Researcher: The surface this antibody Fv covers is a helical stretch, with an adjoining loop and strand, on an ABM domain-containing protein from Pseudomonadota.

The target sequence is: MLLLLAQLQAKTAARGEVKTILERLVASTQDEAGNIFYAVHQQQDQPDNFMVYELYRDQAACDVHLQSEPVTAALQGMEALLENPPVITFCDTLAHTSMKA

The starting antibody is: VH: EVQLLESGGGLVQPGGSLRLSCAASGFSFHWSIMSWVRQAPGKGLEWVSSIWRDGINIYYADSVKGRFTISRDNSKNTLYLQMNSLRAEDTAVYYCAREALLDYKPPRFEDVWGQGTTVTVSS VL: QAVLTQPASLSASPGASASLTCTLRSGLSVGDYVIYWYQQKPGSPPQYLLRYGSDSKKQQGSGVPSRFSGSKDASANAGILLISGLQSEDEADYYCMIIQSRRWVFGGGTKLTVL

The two are predicted to dock like this:
Amino acid sequence: MLLLLAQLQAKTAARGEVKTILERLVASTQDEAGNIFYAVHQQQDQPDNFMVYELYRDQAACDVHLQSEPVTAALQGMEALLENPPVITFCDTLAHTSMKA
Amino acid sequence: EVQLLESGGGLVQPGGSLRLSCAASGFSFHWSIMSWVRQAPGKGLEWVSSIWRDGINIYYADSVKGRFTISRDNSKNTLYLQMNSLRAEDTAVYYCAREALLDYKPPRFEDVWGQGTTVTVSS
Amino acid sequence: QAVLTQPASLSASPGASASLTCTLRSGLSVGDYVIYWYQQKPGSPPQYLLRYGSDSKKQQGSGVPSRFSGSKDASANAGILLISGLQSEDEADYYCMIIQSRRWVFGGGTKLTVL
């Protein structure tokens, strides 16, 4: 399994729009067979900061997501809304609990 | 107008060092994934290195890993390639390229290539 | 085994069509990749032509004539660059490329001769 962790800092005036775009990405990612889990988080005391926690079956599944139309459109739409480009970290998953239903 | 201009090539002895520069204009450099691609005389294209927009995701071809360092200065819209421990097989034209994103509305982020700068590693 | 295999050369007549293939090695599926295509004339840098993932996920480069088109042949596990209505200026080297695990992987190139 592969983790993609994305960190985004919205411009304060655009925070609501960034949240909406990220929530739409959750919906579009639901249909991806190679995605195991996808969650959008907002930092409690720093609400301009968002984190996206993404688990994929493998690197190929992650590459499919990153090259997908919903993701590329979202990145294009957020260029004017973020302080800086997203920071992306890739990790190999070493251990996890069972995915609860 | 989107432009990429490489510089810093030249003649160098084996074991020597060079730093290549690529001056970018006409696009959002900070938001672009930038790459170096080389072509040895009479040979095909070989990818060398890429640096993502975050400046953290950096990838190298196995043939240059540990010897070359890619970096970027977003305040100067400039991409760099520091080449150390140069070998004869590093002799090539080095191209700077902006990676084409899968942009939903073309042609905003199609691939753009510079004219290249020549590196010759010879005794 | 090479990741991408292209024939070294291809010849075709003016006005005809040329079909340039880019075959992925076994273990990879062409359906999983966007295939990028580049043209290179002697003494010049490569020029981006187009990329093809599917009919709904493709892009033509700026100023690239519509007679250049991309497709895939799943049975051959290959990307295809079709050049119709060949002109003498289409004589060039043609490279395919995929992005695999965040790395660029080029084919060996095909020299197209227009006779």

Modeller: Every structure and binding change here is a computational prediction rather than an observation. Numbering runs sequentially along each chain, following no antibody scheme.

Researcher: The first variant is heavy-chain His30Ser/Arg53Trp/Asp103Asn. His30 and Arg53 rest against target Pro85, and Asp103 grazes target Gln76. Is it expected to keep, gain or lose binding?

Modeller: It is predicted to gain, and becomes the incumbent, the design that further edits build on. Trp53 contacts target Pro85, Pro86 and Ile88 and hydrogen-bonds to the Pro86 backbone. Ser30 only brushes target Pro85, Asn103 has no steady partner, and heavy-chain Asp54 loses its strand contacts. An indole plausibly suits this nonpolar patch, though no edit is isolated.

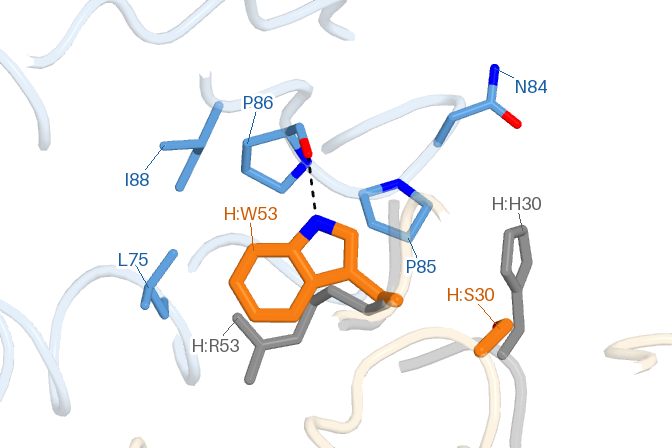
Heavy-chain Arg53Trp/His30Ser, with old side chains gray and new ones orange, beside target Pro85, Pro86 and Ile88 in blue. These views use one predicted model apiece and draw its polar contacts as dashes; the text follows the consensus of the predictions, so the two can differ.

Researcher: Would heavy-chain Trp52Met with light-chain Ile99His/Ser101Asn be worth keeping? Trp52 covers target Ile88 and Phe90, Ile99 skims target Asp63 and Gln67, and the Ser101 backbone hydrogen-bonds to that aspartate.

Modeller: No, predicted binding declines sharply. The antibody cannot be placed reliably, so blaming the lost aromatic surface is only an inference.

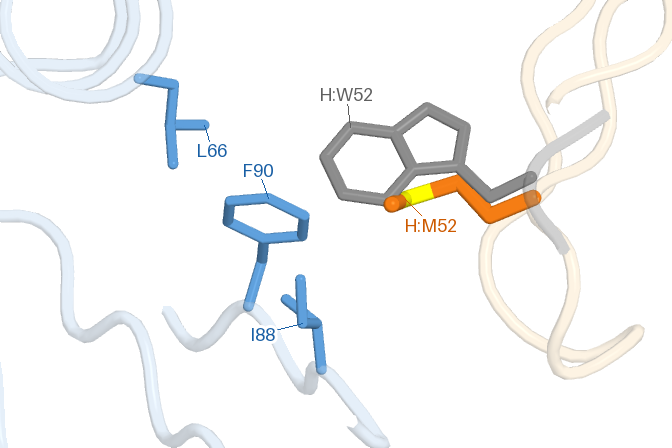
Heavy-chain Trp52Met beside target Leu66, Ile88 and Phe90.

Researcher: Would you expect heavy-chain Ser30Gly/Arg108Glu/Phe109Ile to destabilise the complex? Ser30 brushes target Pro85, Arg108 forms a salt bridge with target Glu79, and Phe109 leans on target Gln76.

Modeller: No, predicted stability stays about the same, and the incumbent stands. Gly30 keeps the faint contact, while Glu108 and Ile109 disengage, suggesting those two interactions are dispensable here.

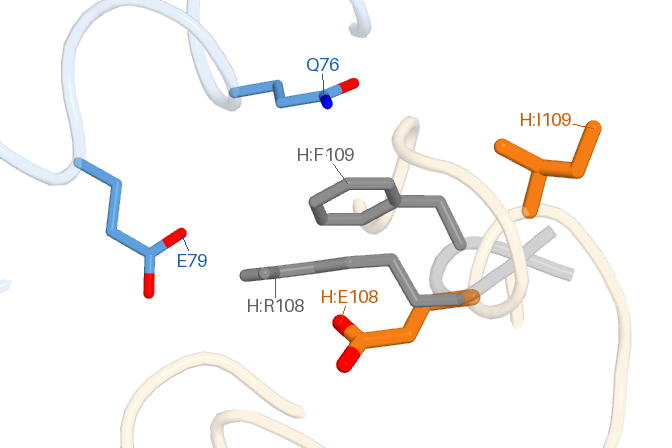
Heavy-chain Arg108Glu/Phe109Ile beside target Gln76 and Glu79.

Researcher: Explain what heavy-chain Tyr59Asn with light-chain Asp32Ala/Arg102Tyr does. Tyr59 grazes target Phe90, and Asp32 target Ala60 and Val64. Arg102 lies against target Phe90 and hydrogen-bonds to target Gln59.

Modeller: It impairs modelled binding and is dropped. No dependable pose emerges. Tyrosine may lack arginine's flexible reach, but any of the edits could be responsible.

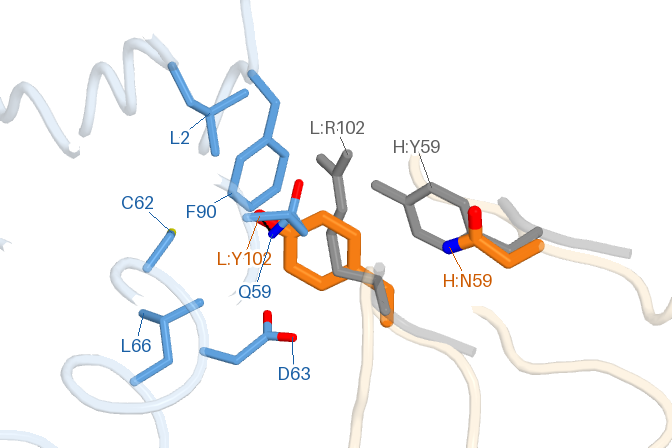
Light-chain Arg102Tyr and heavy-chain Tyr59Asn near target Gln59, Asp63 and Phe90.

Researcher: Is heavy-chain Tyr59Met alone an upgrade, given the tyrosine's marginal contact with target Phe90?

Modeller: No, it is predicted to be a sideways move and is not kept. Met59 has no lasting contact, and light-chain Arg102 loses its bond to target Gln59, so neither interaction seems essential.

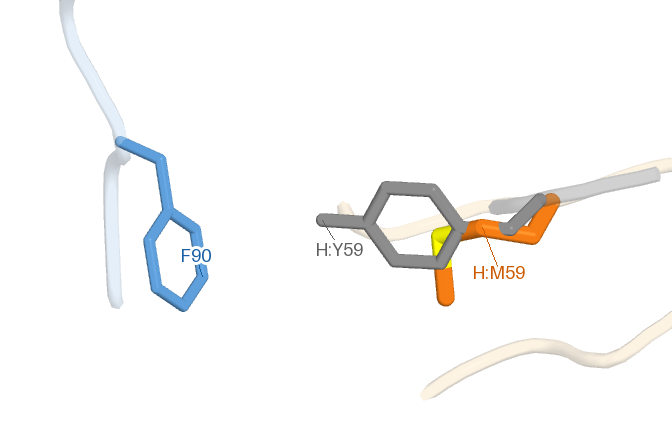
Heavy-chain Tyr59Met beside target Phe90.

Researcher: Light-chain Tyr33Leu replaces a ring that just reaches target Ala60. Should binding hold, rise or fall?

Modeller: It is expected to hold, leaving the incumbent in place. Leu33 makes no steady contact, so that touch probably contributes little.

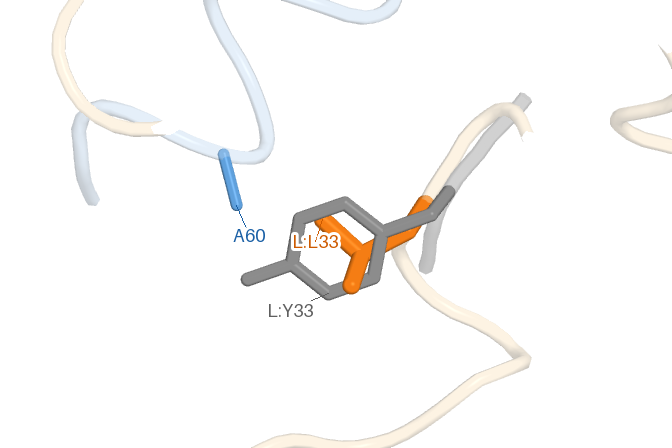
Light-chain Tyr33Leu beside target Ala60.

Researcher: In light-chain Tyr36Ile/Gly53Leu, the old tyrosine hydrogen-bonds to target Gln67 and the glycine has no regular partner. Is the pair worth adopting?

Modeller: Yes, computed binding improves greatly, making this the incumbent. Leu53 settles against target Val64, while Ile36 only grazes target Gln67. Heavy-chain Tyr104 and Phe109 gain contacts with target Glu79 and Glu69, respectively. Burying the valine under a leucine could explain the gain, although the edits are not separated.

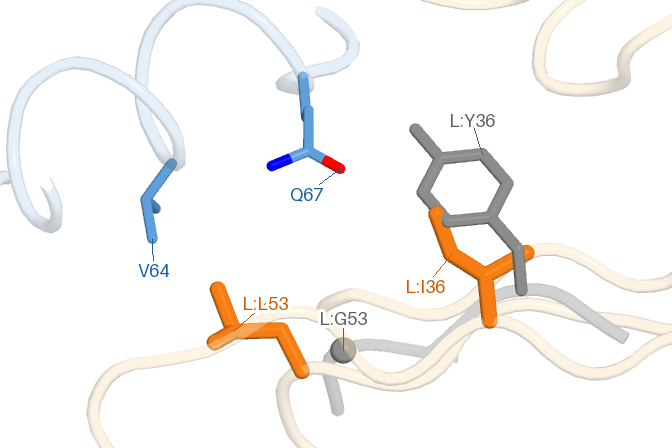
Light-chain Tyr36Ile/Gly53Leu beside target Val64 and Gln67.

Researcher: Would heavy-chain Ser30Met/Trp52Leu/Leu102Met destabilise the complex? Ser30 skims target Pro85, Trp52 covers target Ile88 and Phe90, and Leu102 sits against target Leu66 and Leu75.

Modeller: Yes, severe destabilisation is predicted, with no trustworthy pose. Both variants replacing Trp52 fare badly, hinting that its broad ring matters, but each carries other edits.

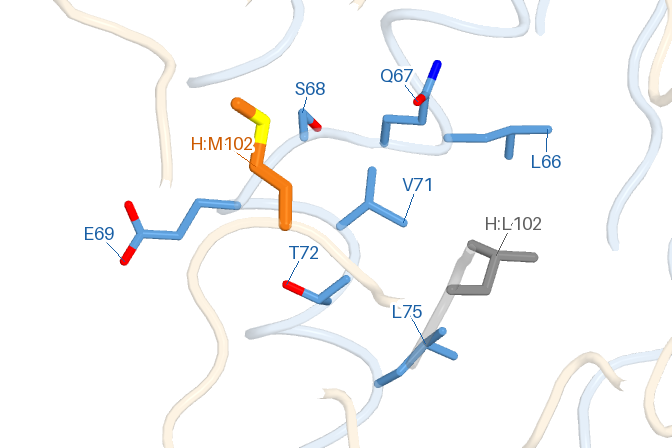
Heavy-chain Leu102Met, laid onto the incumbent's pose, near target Leu66 and Leu75.

Researcher: What does heavy-chain Ser30Phe/Trp31Ala do? Ser30 lightly meets target Pro85, while Trp31 spans target Glu79, Leu82, Pro85 and Pro86.

Modeller: It greatly impairs predicted binding. Phe30 reaches target Met78, Glu79 and Pro85, and Ala31 meets target Leu75. Among other shifts, heavy-chain Leu101 and Leu102 leave target Leu66. A neighbouring ring apparently cannot stand in for the tryptophan.

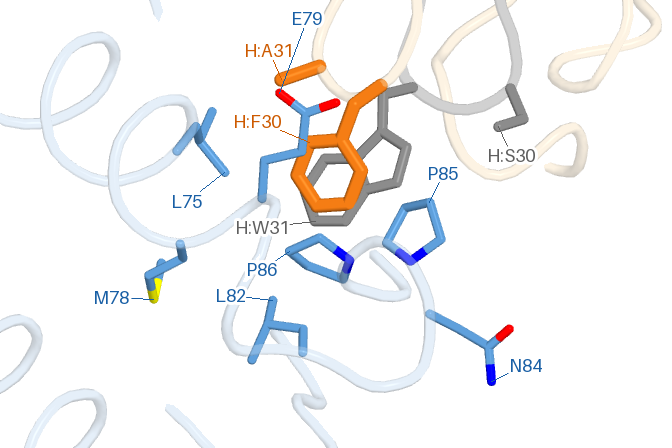
Heavy-chain Ser30Phe/Trp31Ala near target Leu75, Met78, Glu79 and Pro85.

Researcher: Is heavy-chain Asn57Glu with light-chain Ser101Pro/Arg102Tyr an upgrade? Asn57 hydrogen-bonds to the target Ile88 backbone, the Ser101 backbone bonds to target Asp63, and Arg102 engages target Gln59 and Phe90.

Modeller: No, it is a steep predicted downgrade, and the placement is uncertain. Proline lacks a backbone NH and glutamate lacks asparagine's side-chain donor, so lost hydrogen bonds are one possible cause.

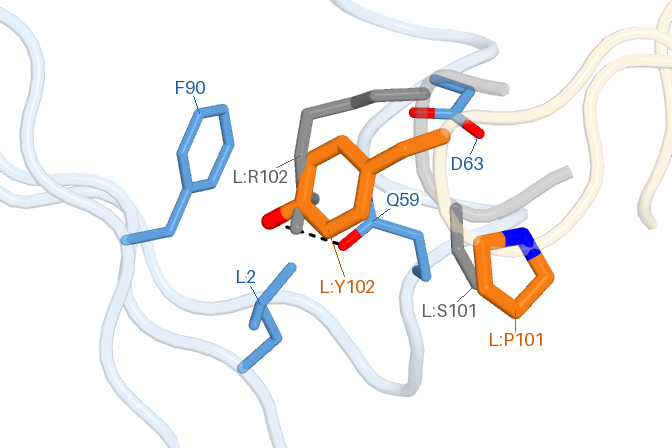
Light-chain Ser101Pro/Arg102Tyr near target Gln59, Asp63 and Phe90.

Researcher: Light-chain Val34Gln changes a residue resting on target Gln67. Is it expected to keep, gain or lose binding?

Modeller: It is expected to lose a great deal, although Gln34 hydrogen-bonds to target Gln67. That bond may not repay the cost of stripping water from an amide and giving up nonpolar packing.

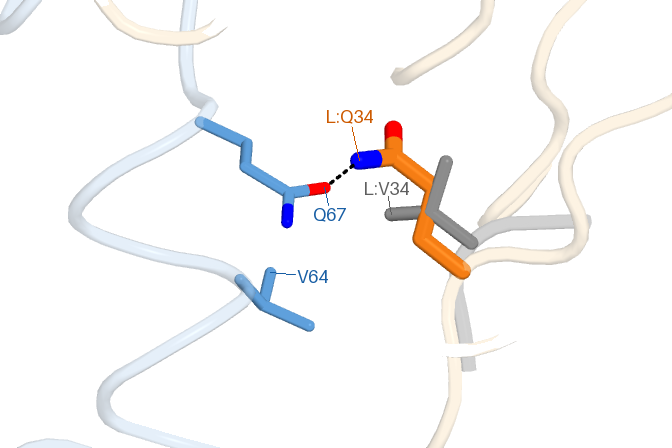
Light-chain Val34Gln beside target Val64 and Gln67.

Researcher: Would heavy-chain Phe109Tyr be worth keeping? The phenylalanine lies against target Glu69 and Thr72.

Modeller: Not especially; modelled binding hardly changes, so the incumbent stays. Tyr109 retains only the target Glu69 contact, and its hydroxyl seems to add little.

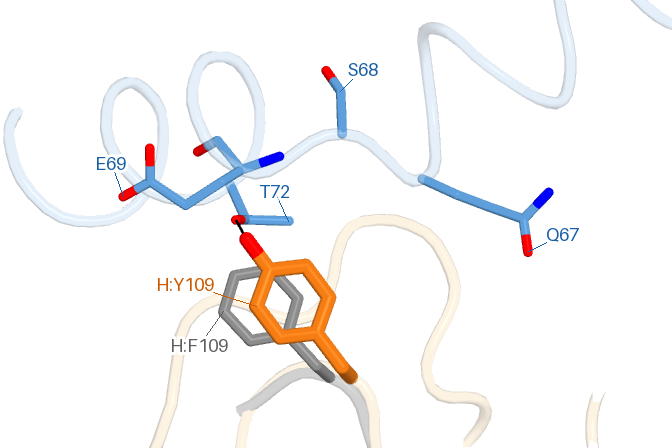
Heavy-chain Phe109Tyr beside target Glu69 and Thr72.

Researcher: Would you expect heavy-chain Trp31Asn/Trp53Lys/Phe109Tyr to destabilise the complex? Trp31 covers target Glu79, Leu82, Pro85 and Pro86; Trp53 meets target Pro85, Ile88 and the Pro86 backbone; Phe109 sits as before.

Modeller: Yes, it is predicted to be far less stable, with no convincing pose. Since Phe109Tyr alone is neutral, the likelier cause is trading tryptophans for polar side chains around the target's prolines.

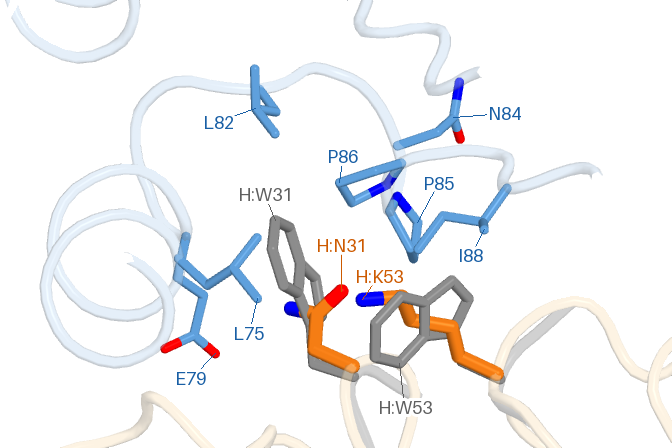
Heavy-chain Trp31Asn/Trp53Lys near target Leu82, Pro85, Pro86 and Ile88.

Researcher: Explain the effect of heavy-chain Asn103Asp with light-chain Ser29Arg/Gln100His. Asn103 grazes target Thr72, Ser29 has no steady partner, and Gln100 brushes target Asp63.

Modeller: It badly impairs computed binding. The edited residues keep their marginal roles, with Asp103 also brushing target Gln76, so their contacts explain little. Elsewhere, heavy-chain Phe109 gains target Ser68, but heavy-chain Leu102, Tyr104 and Lys105 lose target Leu66, Leu75 and a Glu79 salt bridge, respectively. Their loop may be disturbed.

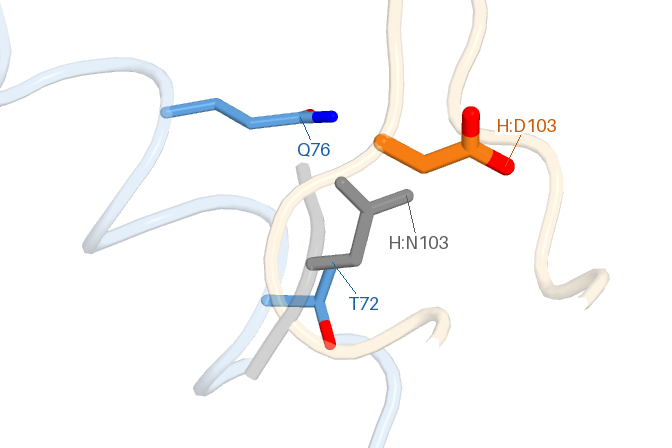
Heavy-chain Asn103Asp near target Thr72 and Gln76, with the incumbent laid onto the variant's pose.

Researcher: Is light-chain Val34Tyr, again replacing the valine against target Gln67, an upgrade?

Modeller: Yes, it is a predicted upgrade and becomes the incumbent. Tyr34 lies against both target Val64 and Gln67. Its ring probably extends the nonpolar packing that valine offers and glutamine supplies poorly.

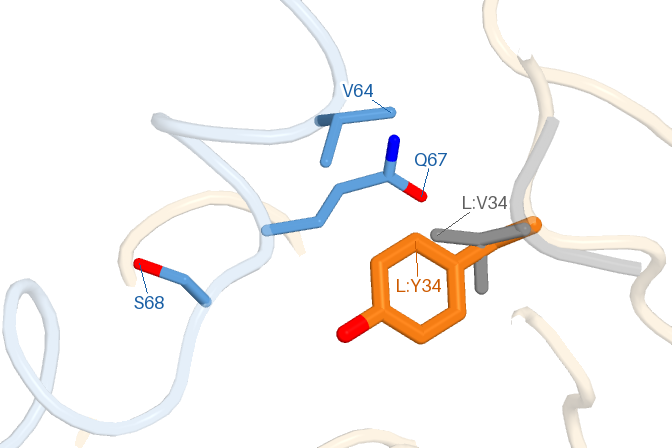
Light-chain Val34Tyr beside target Val64, Gln67 and Ser68.

Researcher: Should heavy-chain Trp31His with light-chain Arg51Gln keep, gain or lose binding? Trp31 still spans target Glu79, Leu82, Pro85 and Pro86, and framework residue Arg51 hydrogen-bonds to the target Gln67 backbone.

Modeller: A large loss is predicted. His31 retains only target Glu79 and Pro85, and Gln51 scarcely reaches target Gln67. The smaller ring, the missing bond or both could account for it.

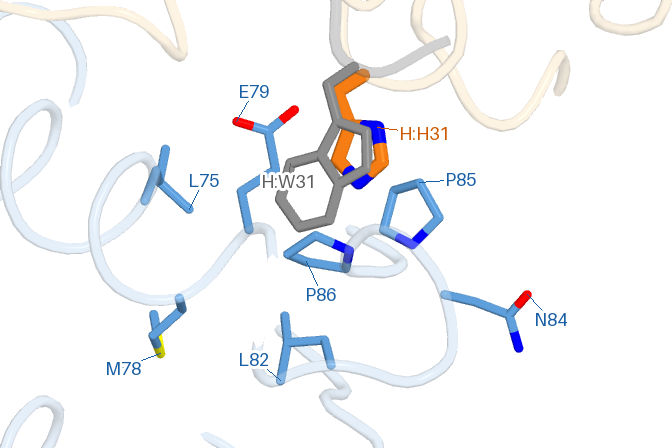
Heavy-chain Trp31His near target Glu79, Leu82, Pro85 and Pro86.

Researcher: Which design ranks best overall?

Modeller: The one carrying heavy-chain His30Ser/Arg53Trp/Asp103Asn and light-chain Val34Tyr/Tyr36Ile/Gly53Leu. Its predicted binding is far better than the start's, and its interface is confidently modelled.

Its sequence is: VH: EVQLLESGGGLVQPGGSLRLSCAASGFSFSWSIMSWVRQAPGKGLEWVSSIWWDGINIYYADSVKGRFTISRDNSKNTLYLQMNSLRAEDTAVYYCAREALLNYKPPRFEDVWGQGTTVTVSS VL: QAVLTQPASLSASPGASASLTCTLRSGLSVGDYYIIWYQQKPGSPPQYLLRYLSDSKKQQGSGVPSRFSGSKDASANAGILLISGLQSEDEADYYCMIIQSRRWVFGGGTKLTVL

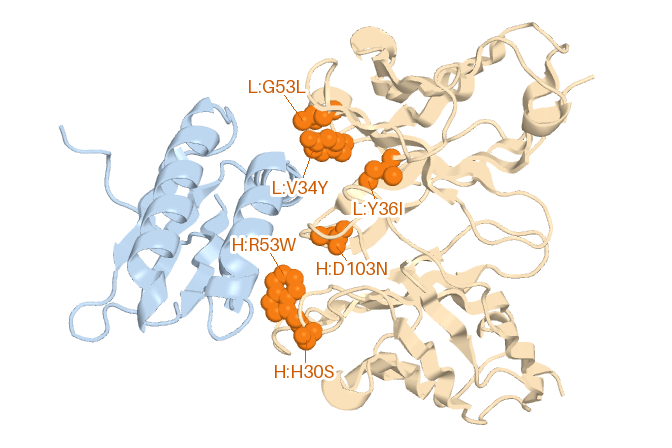
The whole final complex, with the target pale blue, the antibody pale orange and side chains differing from the start as orange spheres.

Researcher: What does this target want from a binder?

Modeller: The predictions favour large aromatics over the target's loop and strand: heavy-chain Trp31 and Trp53 around target Pro85 and Pro86, and heavy-chain Trp52 on target Ile88 and Phe90. Along the helices they favour nonpolar bulk, with light-chain Tyr34 and Leu53 at target Val64, and heavy-chain Leu101, Leu102 and Tyr104 across the patch containing target Leu66 and Leu75. Hydrogen bonds from heavy-chain Asn57, light-chain Arg51 and the light-chain Ser101 backbone complete the fit, alongside a salt bridge from heavy-chain Lys105 to target Glu79.

Heavy-chain Tyr59 and Phe109 and light-chain Tyr33 appear to tolerate some change. The predictions disfavour glutamine at light-chain position 34, even with its hydrogen bond, and smaller or polar replacements for those tryptophans, though the tryptophan evidence comes entirely from combined edits.